Side-chain swaps in a minibinder against an rRNA methyltransferase

The target was 23S rRNA (cytidine1920-2'-O)/16S rRNA (cytidine1409-2'-O)-methyltransferase.

Target sequence: MAKQRLDTLLVEQGLCPSRQLAQRLIRAGEVKIDQQVIDKPGTLIATDAVIVLKQKPPYVSRGGEKLARALKIFNVQPKGKICLDGGISTGGFTDCLLQAEAKQVYGVDVGYGQVAWKIRQDPRVVLRERTNIRHLTPEDLYAVAAESATNEARKMPTLGVMDVSFISLVKVLPAFWSLLAHPREVVLLVKPQFEVGRDKIGKKGVVRDPKDQAIAILQVTQAAAQLGWHYRGLTWSETVGPAGNIEYLLWLCSDQKTQAYPELSELCEVTQAARQALSK

Starting binder sequence: MIKEILEKMLVLIKKLLKAEEEGDDKEYEKAKKEAFEKQMELKYAIGGENEKLYRLNTTMYWIFDDKPEYFEENAPKIIELLEEAIKEQ

Modelled complex:
């Protein structure tokens, strides 16, 4: 019977996103096998053992909760869809899509392999790390054959999600457009601190003024409109980012059922509501 | 300019590790805020023109926005990448 260290086994079974978290949970007495707490990370455990965690985080990162709330509010259904995650990071957005029964998720990340093990091992995930999405083409990512337009539509995602950092969405949207197929439904995490110029951001890297936040969101929606996206909705994340930055989830679609982009006043209503909701 | 920012980032990453080991939550949060300020400085300094530094900056971001437990697992690689980037400046 094969045996493995408990901390490694937690990661391999998808119960923890990292060995470091696994070690902390084990030492804290959060891990049980056969109703018995095992509190030493190096304990050798049968690889087919049933392991129980006292607490289970809902997603591999807090990003999953942000997306889940937005999907519910917008009534966007990933079930059965091929999805694109344009900034997979640890995998929070992808985890959310997978738990919502997405058929497949293409995940792109510029980073150096921080994707959680649970996500990396899911057969529905096609992962491209150390890759800047700005420079990807459908051929690079999907191995798109020129044989059939129908096959291209089936292979290409129709739902996109994006959580990028330290770059404006305006710079990545053209590539994101080309990587999706009609109706190009997207939910974008807009981080105003990465959209505004240096003069609008405080020393601590925070955009506090709801109007400046709305202007940043408007700039993103206008850039998206030039590509062919139309505005569907806006909500905020109940979890603030670093230094207290409020983040927003922006819903767009390339079908022309709605206006191309909203009025600034409409966006200001949302950013002011977000400030009131989160100012406790 | 870029080299100085990266050197400060390296110091801050090491301070985060020490604060985590000692359970010093006040020092951890202080170093975390300072690291984010330096990441914003780096963003403006590279202006989207340096793919390697953009990749490094983005990789570090999850430490400050998401789950801190991922920091310890990834810190050795981040330190290595920072040291390489400093030498290249």
């Amino acid at each position: 019977m094969a045996k493995q260290r408990l901390d490694t086994l937690l990661v391999e079974q998808g119960l923890c996103p990292s060995r470091q978290l696994a070690q902390r949970l084990i030492r804290a007495g959060e891990v049980k096998i056969d109703q018995q707490v095992i509190d030493k990370p190096g304990t050798l455990i049968a690889t087919d053992a049933v392991i129980v965690l006292k607490q289970k985080p809902p997603y591999v990162s807090r990003g999953g909760e942000k997306l889940a709330r937005a999907l519910k509010i917008f009534n966007v259904q990933p079930k059965g869809k091929i999805c694109l995650d344009g900034g997979i990071s640890t995998g929070g957005f992808t985890d959310c899509l997978l738990q919502a029964e997405a058929k497949q998720v293409y995940g792109v990340d510029v980073g150096y392999g921080q994707v959680a093990w649970k996500i990396r091992q899911d057969p529905r995930v096609v992962l491209r790390e150390r890759t800047n999405i700005r420079h990807l083409t459908p051929e690079d990512l999907y191995a798109v054959a020129a044989e059939s337009a129908t096959n291209e539509a089936r292979k290409m995602p129709t739902l996109g999600v994006m959580d990028v950092s330290f770059i404006s969405l305006v710079k990545v949207l053209p590539a994101f457009w080309s990587l999706l197929a009609h109706p190009r439904e997207v939910v974008l995490l807009v981080k105003p601190q990465f959209e505004v110029g240096r003069d609008k951001i405080g020393k601590k890297g925070v955009v506090r003024d709801p109007k400046d936040q709305a202007i940043a969101i408007l700039q993103v929606t206008q850039a998206a409109a030039q590509l062919g996206w139309h505005y569907r909705g806006l909500t905020w994340s109940e979890t603030v980012g670093p230094a207290g930055n409020i983040e927003y989830l922006l819903w767009l679609c390339s079908d022309q059922k709605t206006q191309a982009y909203p009025e600034l006043s409409e966006l200001c209503e949302v950013t002011q509501a977000a400030r009131q909701a989160l100012s406790k | 300019m870029i080299k100085e920012i990266l050197e400060k980032m390296l110091v801050l990453i090491k301070k985060l590790l020490k604060a985590e080991e000692e359970g010093d939550d006040k020092e951890y949060e202080k170093a975390k805020k300072e690291a984010f300020e330096k990441q914003m400085e780096l963003k403006y300094a590279i202006g989207g023109e340096n793919e390697k530094l953009y990749r490094l900056n983005t990789t570090m971001y999850w430490i400050f926005d998401d789950k801190p437990e991922y920091f310890e697992e990834n810190a050795p690689k981040i330190i290595e990448l920072l040291e390489e980037a400093i030498k290249e400046q």

Every structure and outcome here was a computed prediction, and none was measured in a laboratory.

1. Seemingly, the E51L/N57Q mutant's predicted affinity was far lower than the starting binder's. In binder helix 3, E51 had hydrogen-bonded to target N132 and H135, while N57 had rested against target F166. The mutant could not be placed reliably on the target. Leucine's side chain cannot hydrogen-bond, which suggested one cause, but the longer glutamine may also have fitted poorly.

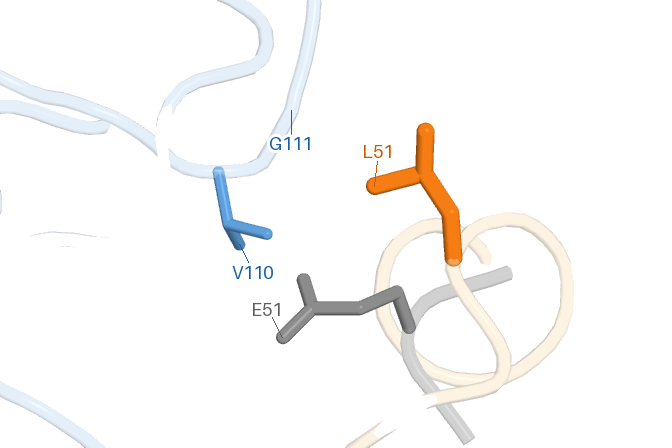
E51L near target V110 and G111, with the old binder laid onto the new pose, the old side chain gray, the new one orange and target residues blue. The close-ups each come from a single predicted structure, whose polar contacts are dashed; the text goes by what most predictions agree on, which may be fewer bonds.

2. My read on R55Y with W62K was a probable gain in predicted affinity. Binder Y55 stayed against target V110, added G111, and hydrogen-bonded to the backbone of Y112 instead of V110. Binder W62 had lain against target T90 and Q114; the lysine touched target S89 and formed a salt bridge with D163, which may have offset the like charge of target K191 nearby. The pose shifted too, and binder Y61 gained a hydrogen bond to target E247. This double mutant became the current lead.

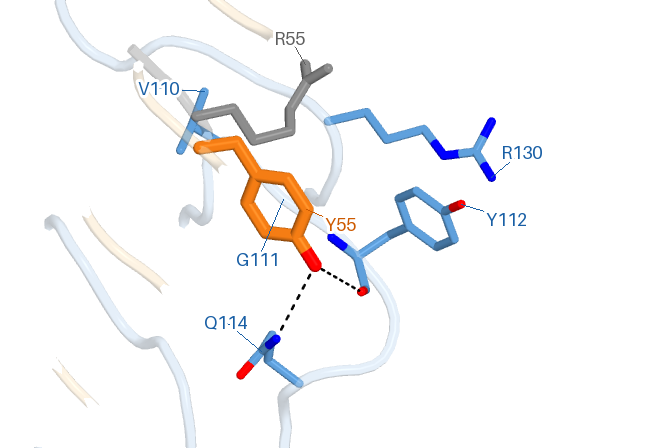
R55Y beside target V110, G111, Y112 and Q114.

3. For G48D with E51D, the model expected binding to rise. The binder's loop glycine had made no lasting contact, whereas D48 formed a salt bridge with target K171 and bonded through its backbone to target R134. Binder D51, though shorter than glutamate, kept the hydrogen bond to target N132. The new charge pair was a plausible cause, although neither swap was tested alone. Both were carried forward.

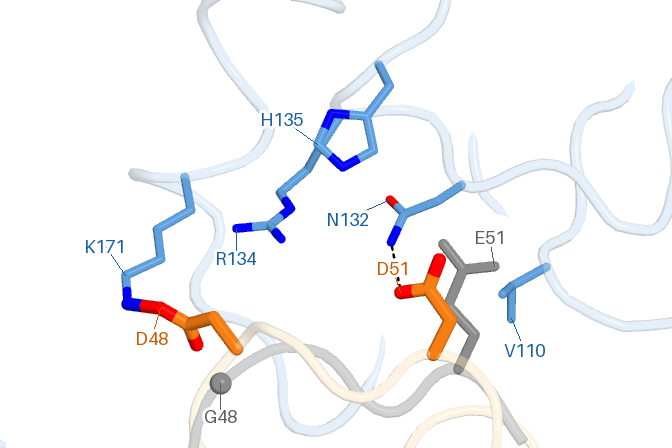
G48D and E51D with target N132, R134, H135 and K171.

4. With Y54F and Y61A introduced, modelled affinity fell. Binder F54 still lay against target V110, F166 and I167 but lacked the hydroxyl that had bonded to the S165 backbone. Binder A61 kept only target F166, giving up S165, F194, P242 and the hydrogen bond to E247. Removing so large a ring probably left a gap, though either swap could have contributed. Neither was kept.

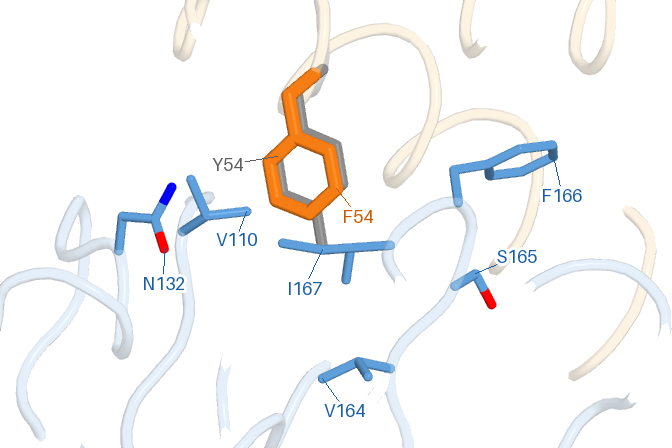
Y54F among target V110, S165, F166 and I167.

5. The predicted effect of E37Y and T58W on binding, judged against the current lead, was a reduction. In binder helix 2, Y37 touched target K203 and K204 as glutamate had, but offered these lysines no opposite charge. Binder T58 had only grazed target S165 and F166, while tryptophan reached G87, V110 and S165. Crowding or lost attraction may have outweighed the extra contact, and the pair was dropped.

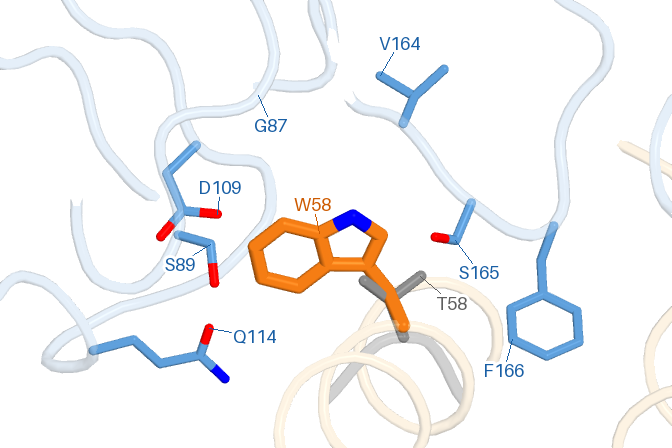
T58W near target G87, S89, S165 and F166.

6. Per the model, Y28D with D51Y probably impaired recognition severely. Binder Y28, in helix 2, had held no steady contact, while D51 had hydrogen-bonded to target N132. No trustworthy pose emerged, and the current lead stood. As in the first mutant, losing the acid at binder position 51 accompanied a collapse, hinting that this polar patch preferred a carboxylate, though a second swap clouded both cases.

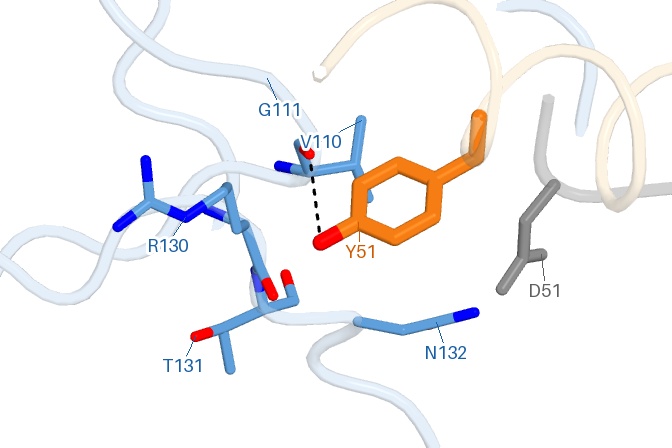
D51Y near target R130, T131 and N132.

7. The Y28L/D65W mutant's computed affinity seemed lower than the current lead's. Binder position 28 made no steady contact before or after. Binder D65, in helix 3, had formed a salt bridge with target K66 while sitting near the acidic D163 and E247; tryptophan retained only the contact with target P242. Relief from repulsion may not have repaid the lost bridge, and the swaps were discarded.

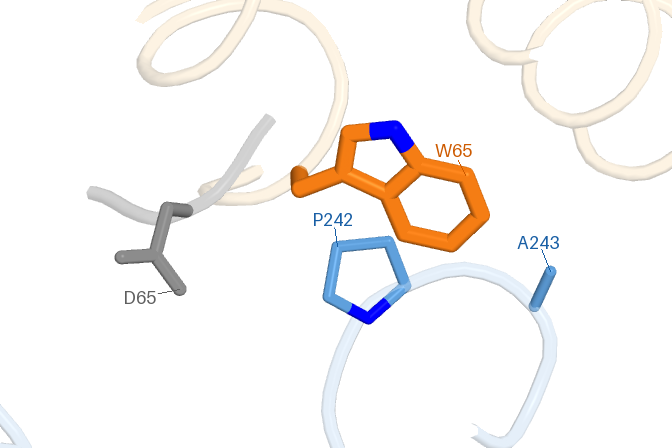
D65W beside target P242 and A243, with the old binder laid onto the new pose.

8. I read Y54Q with K67Y as a probable gain in modelled affinity. Binder Q54 gave up the ring's packing and hydrogen-bonded to the target backbone at F166 instead of S165. In the loop after binder helix 3, K67 had merely brushed target V60 and S61. Tyrosine there settled against target P57, S61, R62 and E65 and hydrogen-bonded to E65, so both ring and hydroxyl appeared useful. Binder Y55 also gained a hydrogen bond to target Q114. Both swaps entered the current lead.

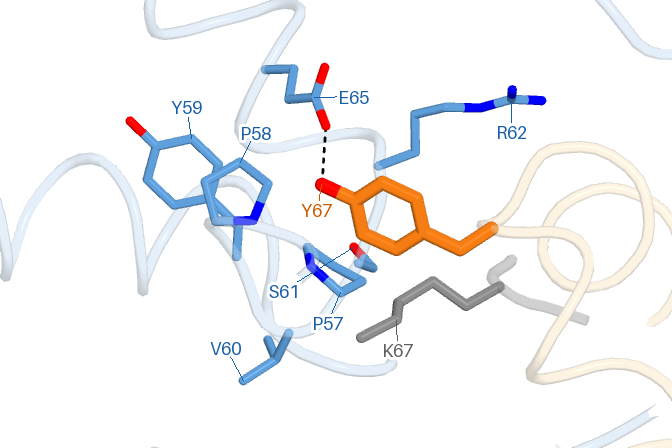
K67Y with target P57, S61, R62 and E65.

9. For E20K with F36L, the model expected binding to hold. Binder position 20, in helix 1, had no stable partner with either charge. Binder F36 had touched target F166, F194, G205 and A243, whereas leucine reached only P242 and A243. New hydrogen bonds from binder K43 and K77 to the target backbone may have compensated. The current lead was retained.

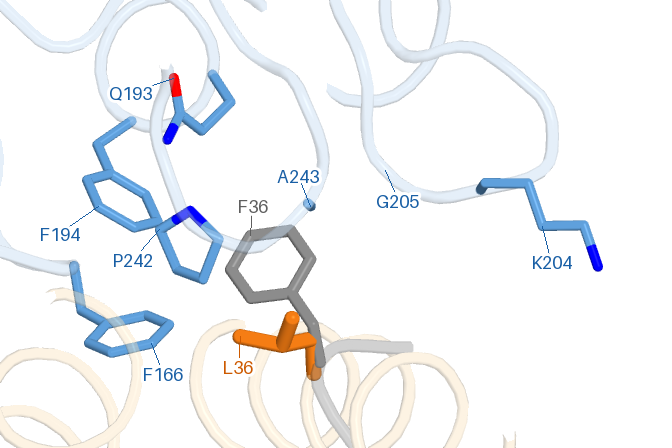
F36L among target F166, F194, P242 and A243.

10. With Y28F and D65L in place, predicted affinity fell. Binder position 28 again found no partner. Binder L65 still touched target P242 but lost the salt bridge to K66 and a hydrogen bond from its own backbone to target R62. This second hydrophobic replacement strengthened the inference that the aspartate's charge mattered. Neither swap was kept.

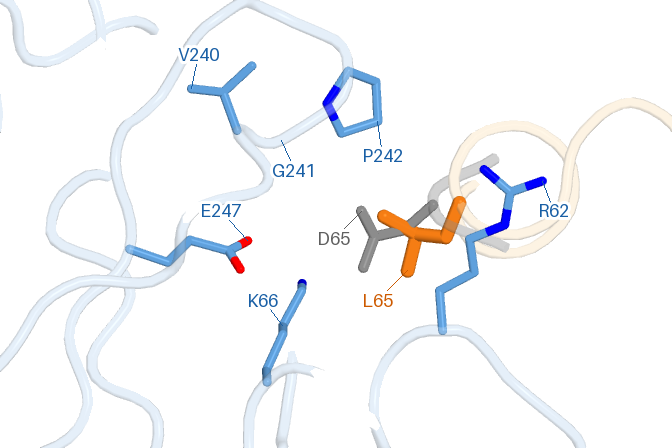
D65L near target R62, K66, P242 and E247.

11. Judged against the current lead, Y67Q with E72Y reduced predicted binding. Binder Q67 hydrogen-bonded to target T90 but abandoned the patch around target P57 and E65 that tyrosine had covered. Binder K62 also lost its hydrogen bond to the target D163 backbone. Position 72, in binder helix 4, made no lasting contact either way, so the missing ring was the likelier cause. The mutant was set aside.

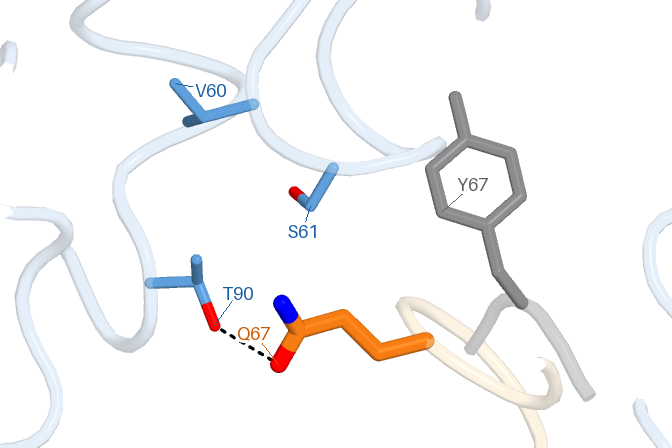
Y67Q near target V60, S61 and T90, with the old binder laid onto the new pose.

12. Per the model, Y44W with P68Y probably left recognition about the same. Binder W44 kept the contact with target R198 and added I201. Binder Y68, replacing an unengaged proline in helix 4, met target P57, V60, S61 and R62 and hydrogen-bonded to E65. These added contacts did not explain the flat result, and the current lead stayed.

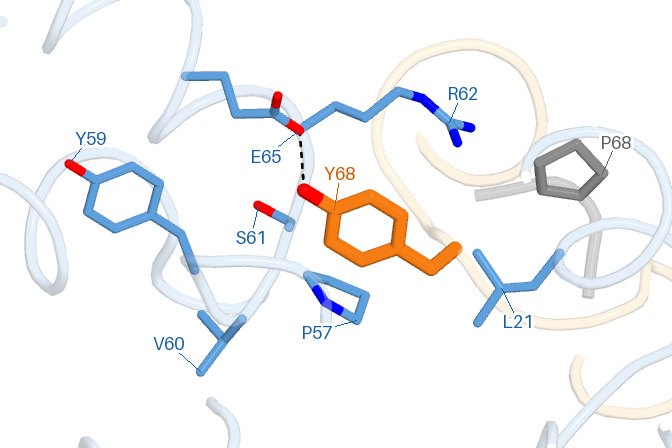
P68Y with target P57, V60, S61, R62 and E65, with the old binder laid onto the new pose.

13. Seemingly, the E20L/E69A mutant's predicted affinity roughly matched the current lead's. Binder E20 had lacked a steady partner, and E69 had only skimmed target L21 and P57. Both replacements touched target R27 and bonded to it through their backbones. Meanwhile binder Y67 lost its packing against target S61 and E65, so gains and losses may have cancelled. The swaps were not adopted.

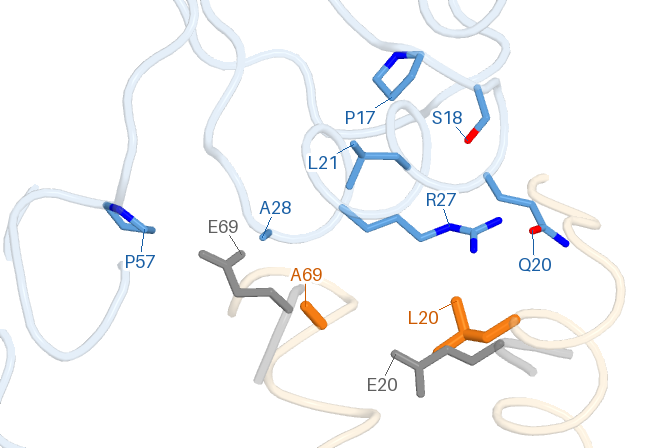
E69A and E20L near target L21, R27, A28 and P57.

14. My read on F36V with D48G was a probable loss in computed affinity. Binder V36 retained only target A243, losing F166, F194 and G205, and glycine at binder position 48 removed the salt bridge to target K171. New bridges from binder E37 to target K204 and from binder E49 to target R134 apparently fell short of compensating. The current lead was unchanged.

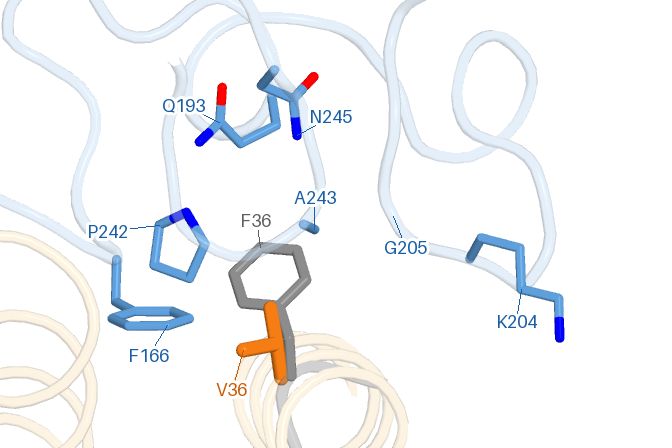
F36V near target F166, G205, P242 and A243.

15. For Y61D with D66V, the model expected binding to fall sharply. Binder Y61 had nestled among target S165, F166, K191, F194 and P242 and hydrogen-bonded to Q193 and E247. Aspartate managed only a hydrogen bond to S165 and contact with F166, and its charge was probably costly in this partly nonpolar pocket. In the binder loop, V66 still touched target S61 but lost a hydrogen bond to the R62 backbone. Both swaps were dropped.

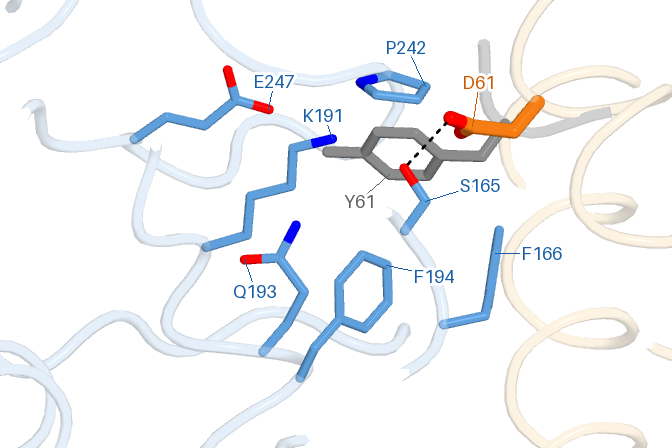
Y61D among target S165, F166, Q193, F194 and E247.

16. With T58H and Y67E introduced, modelled affinity fell. Binder H58 kept threonine's hydrogen bond to the target S165 backbone and added bonds to S89 and S165. Binder E67 kept target S61 and bonded to T90 but lost P57, R62 and E65, perhaps repelled by the last. Binder K62 also lost contacts with target S89 and the D163 backbone. The new hydrogen bonds apparently did not cover these losses, and neither swap was kept.

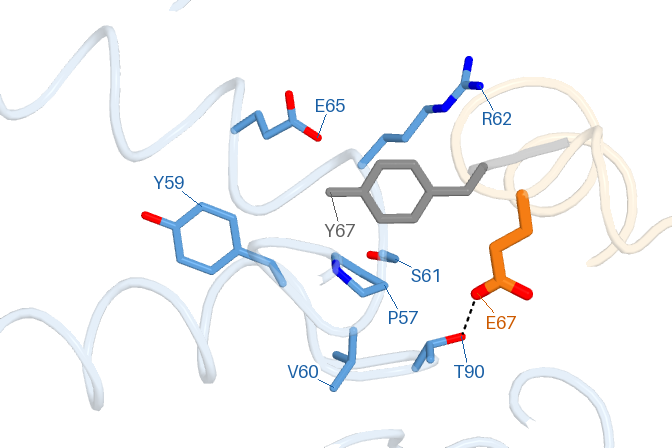
Y67E near target P57, S61, R62, E65 and T90.

The best design overall was the eighth mutant, carrying G48D, E51D, Y54Q, R55Y, W62K and K67Y. Its predicted binding was far better than the starting binder's, and its interface was modelled with confidence.

Final binder sequence: MIKEILEKMLVLIKKLLKAEEEGDDKEYEKAKKEAFEKQMELKYAIGDENDKLQYLNTTMYKIFDDYPEYFEENAPKIIELLEEAIKEQ

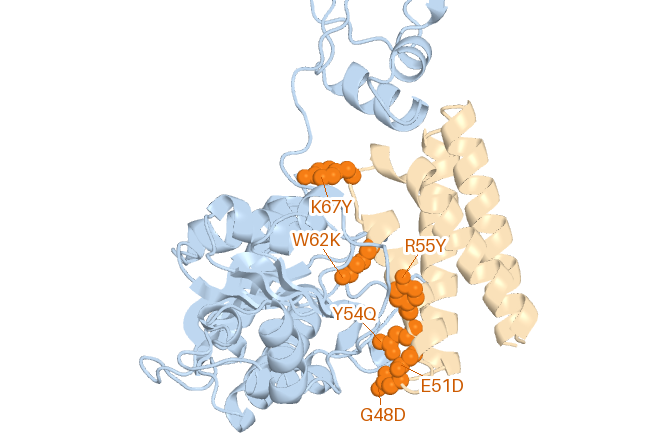
The whole final complex, with the target pale blue, the binder pale orange and side chains that differ from the start as orange spheres.

Because swaps came in pairs, preferences at single positions remained inferences. The predictions favored an aromatic center, with binder Y61 and F36 against target F166 and F194 and the tyrosine hydroxyl reaching polar partners. Leucine appeared tolerable at binder position 36. They also favored tyrosine at binder position 55, against target V110 and Q114, and at position 67, against target P57, S61, R62 and E65.

Around those rings, the predictions favored matched polar groups: binder D48 with target K171, an acid at binder 51 with target N132, binder K62 near target D163, and binder D65 with target K66. Binder Q54 and T58 supplied hydrogen bonds to the target backbone at F166 and S165. The changes to avoid were those seen in mutants predicted to bind less well: a small or acidic residue at binder 61, hydrophobic residues at 51 or 65, bulky rings at 58, and loss of the ring at 67. Extra contact alone did not reliably improve predicted binding.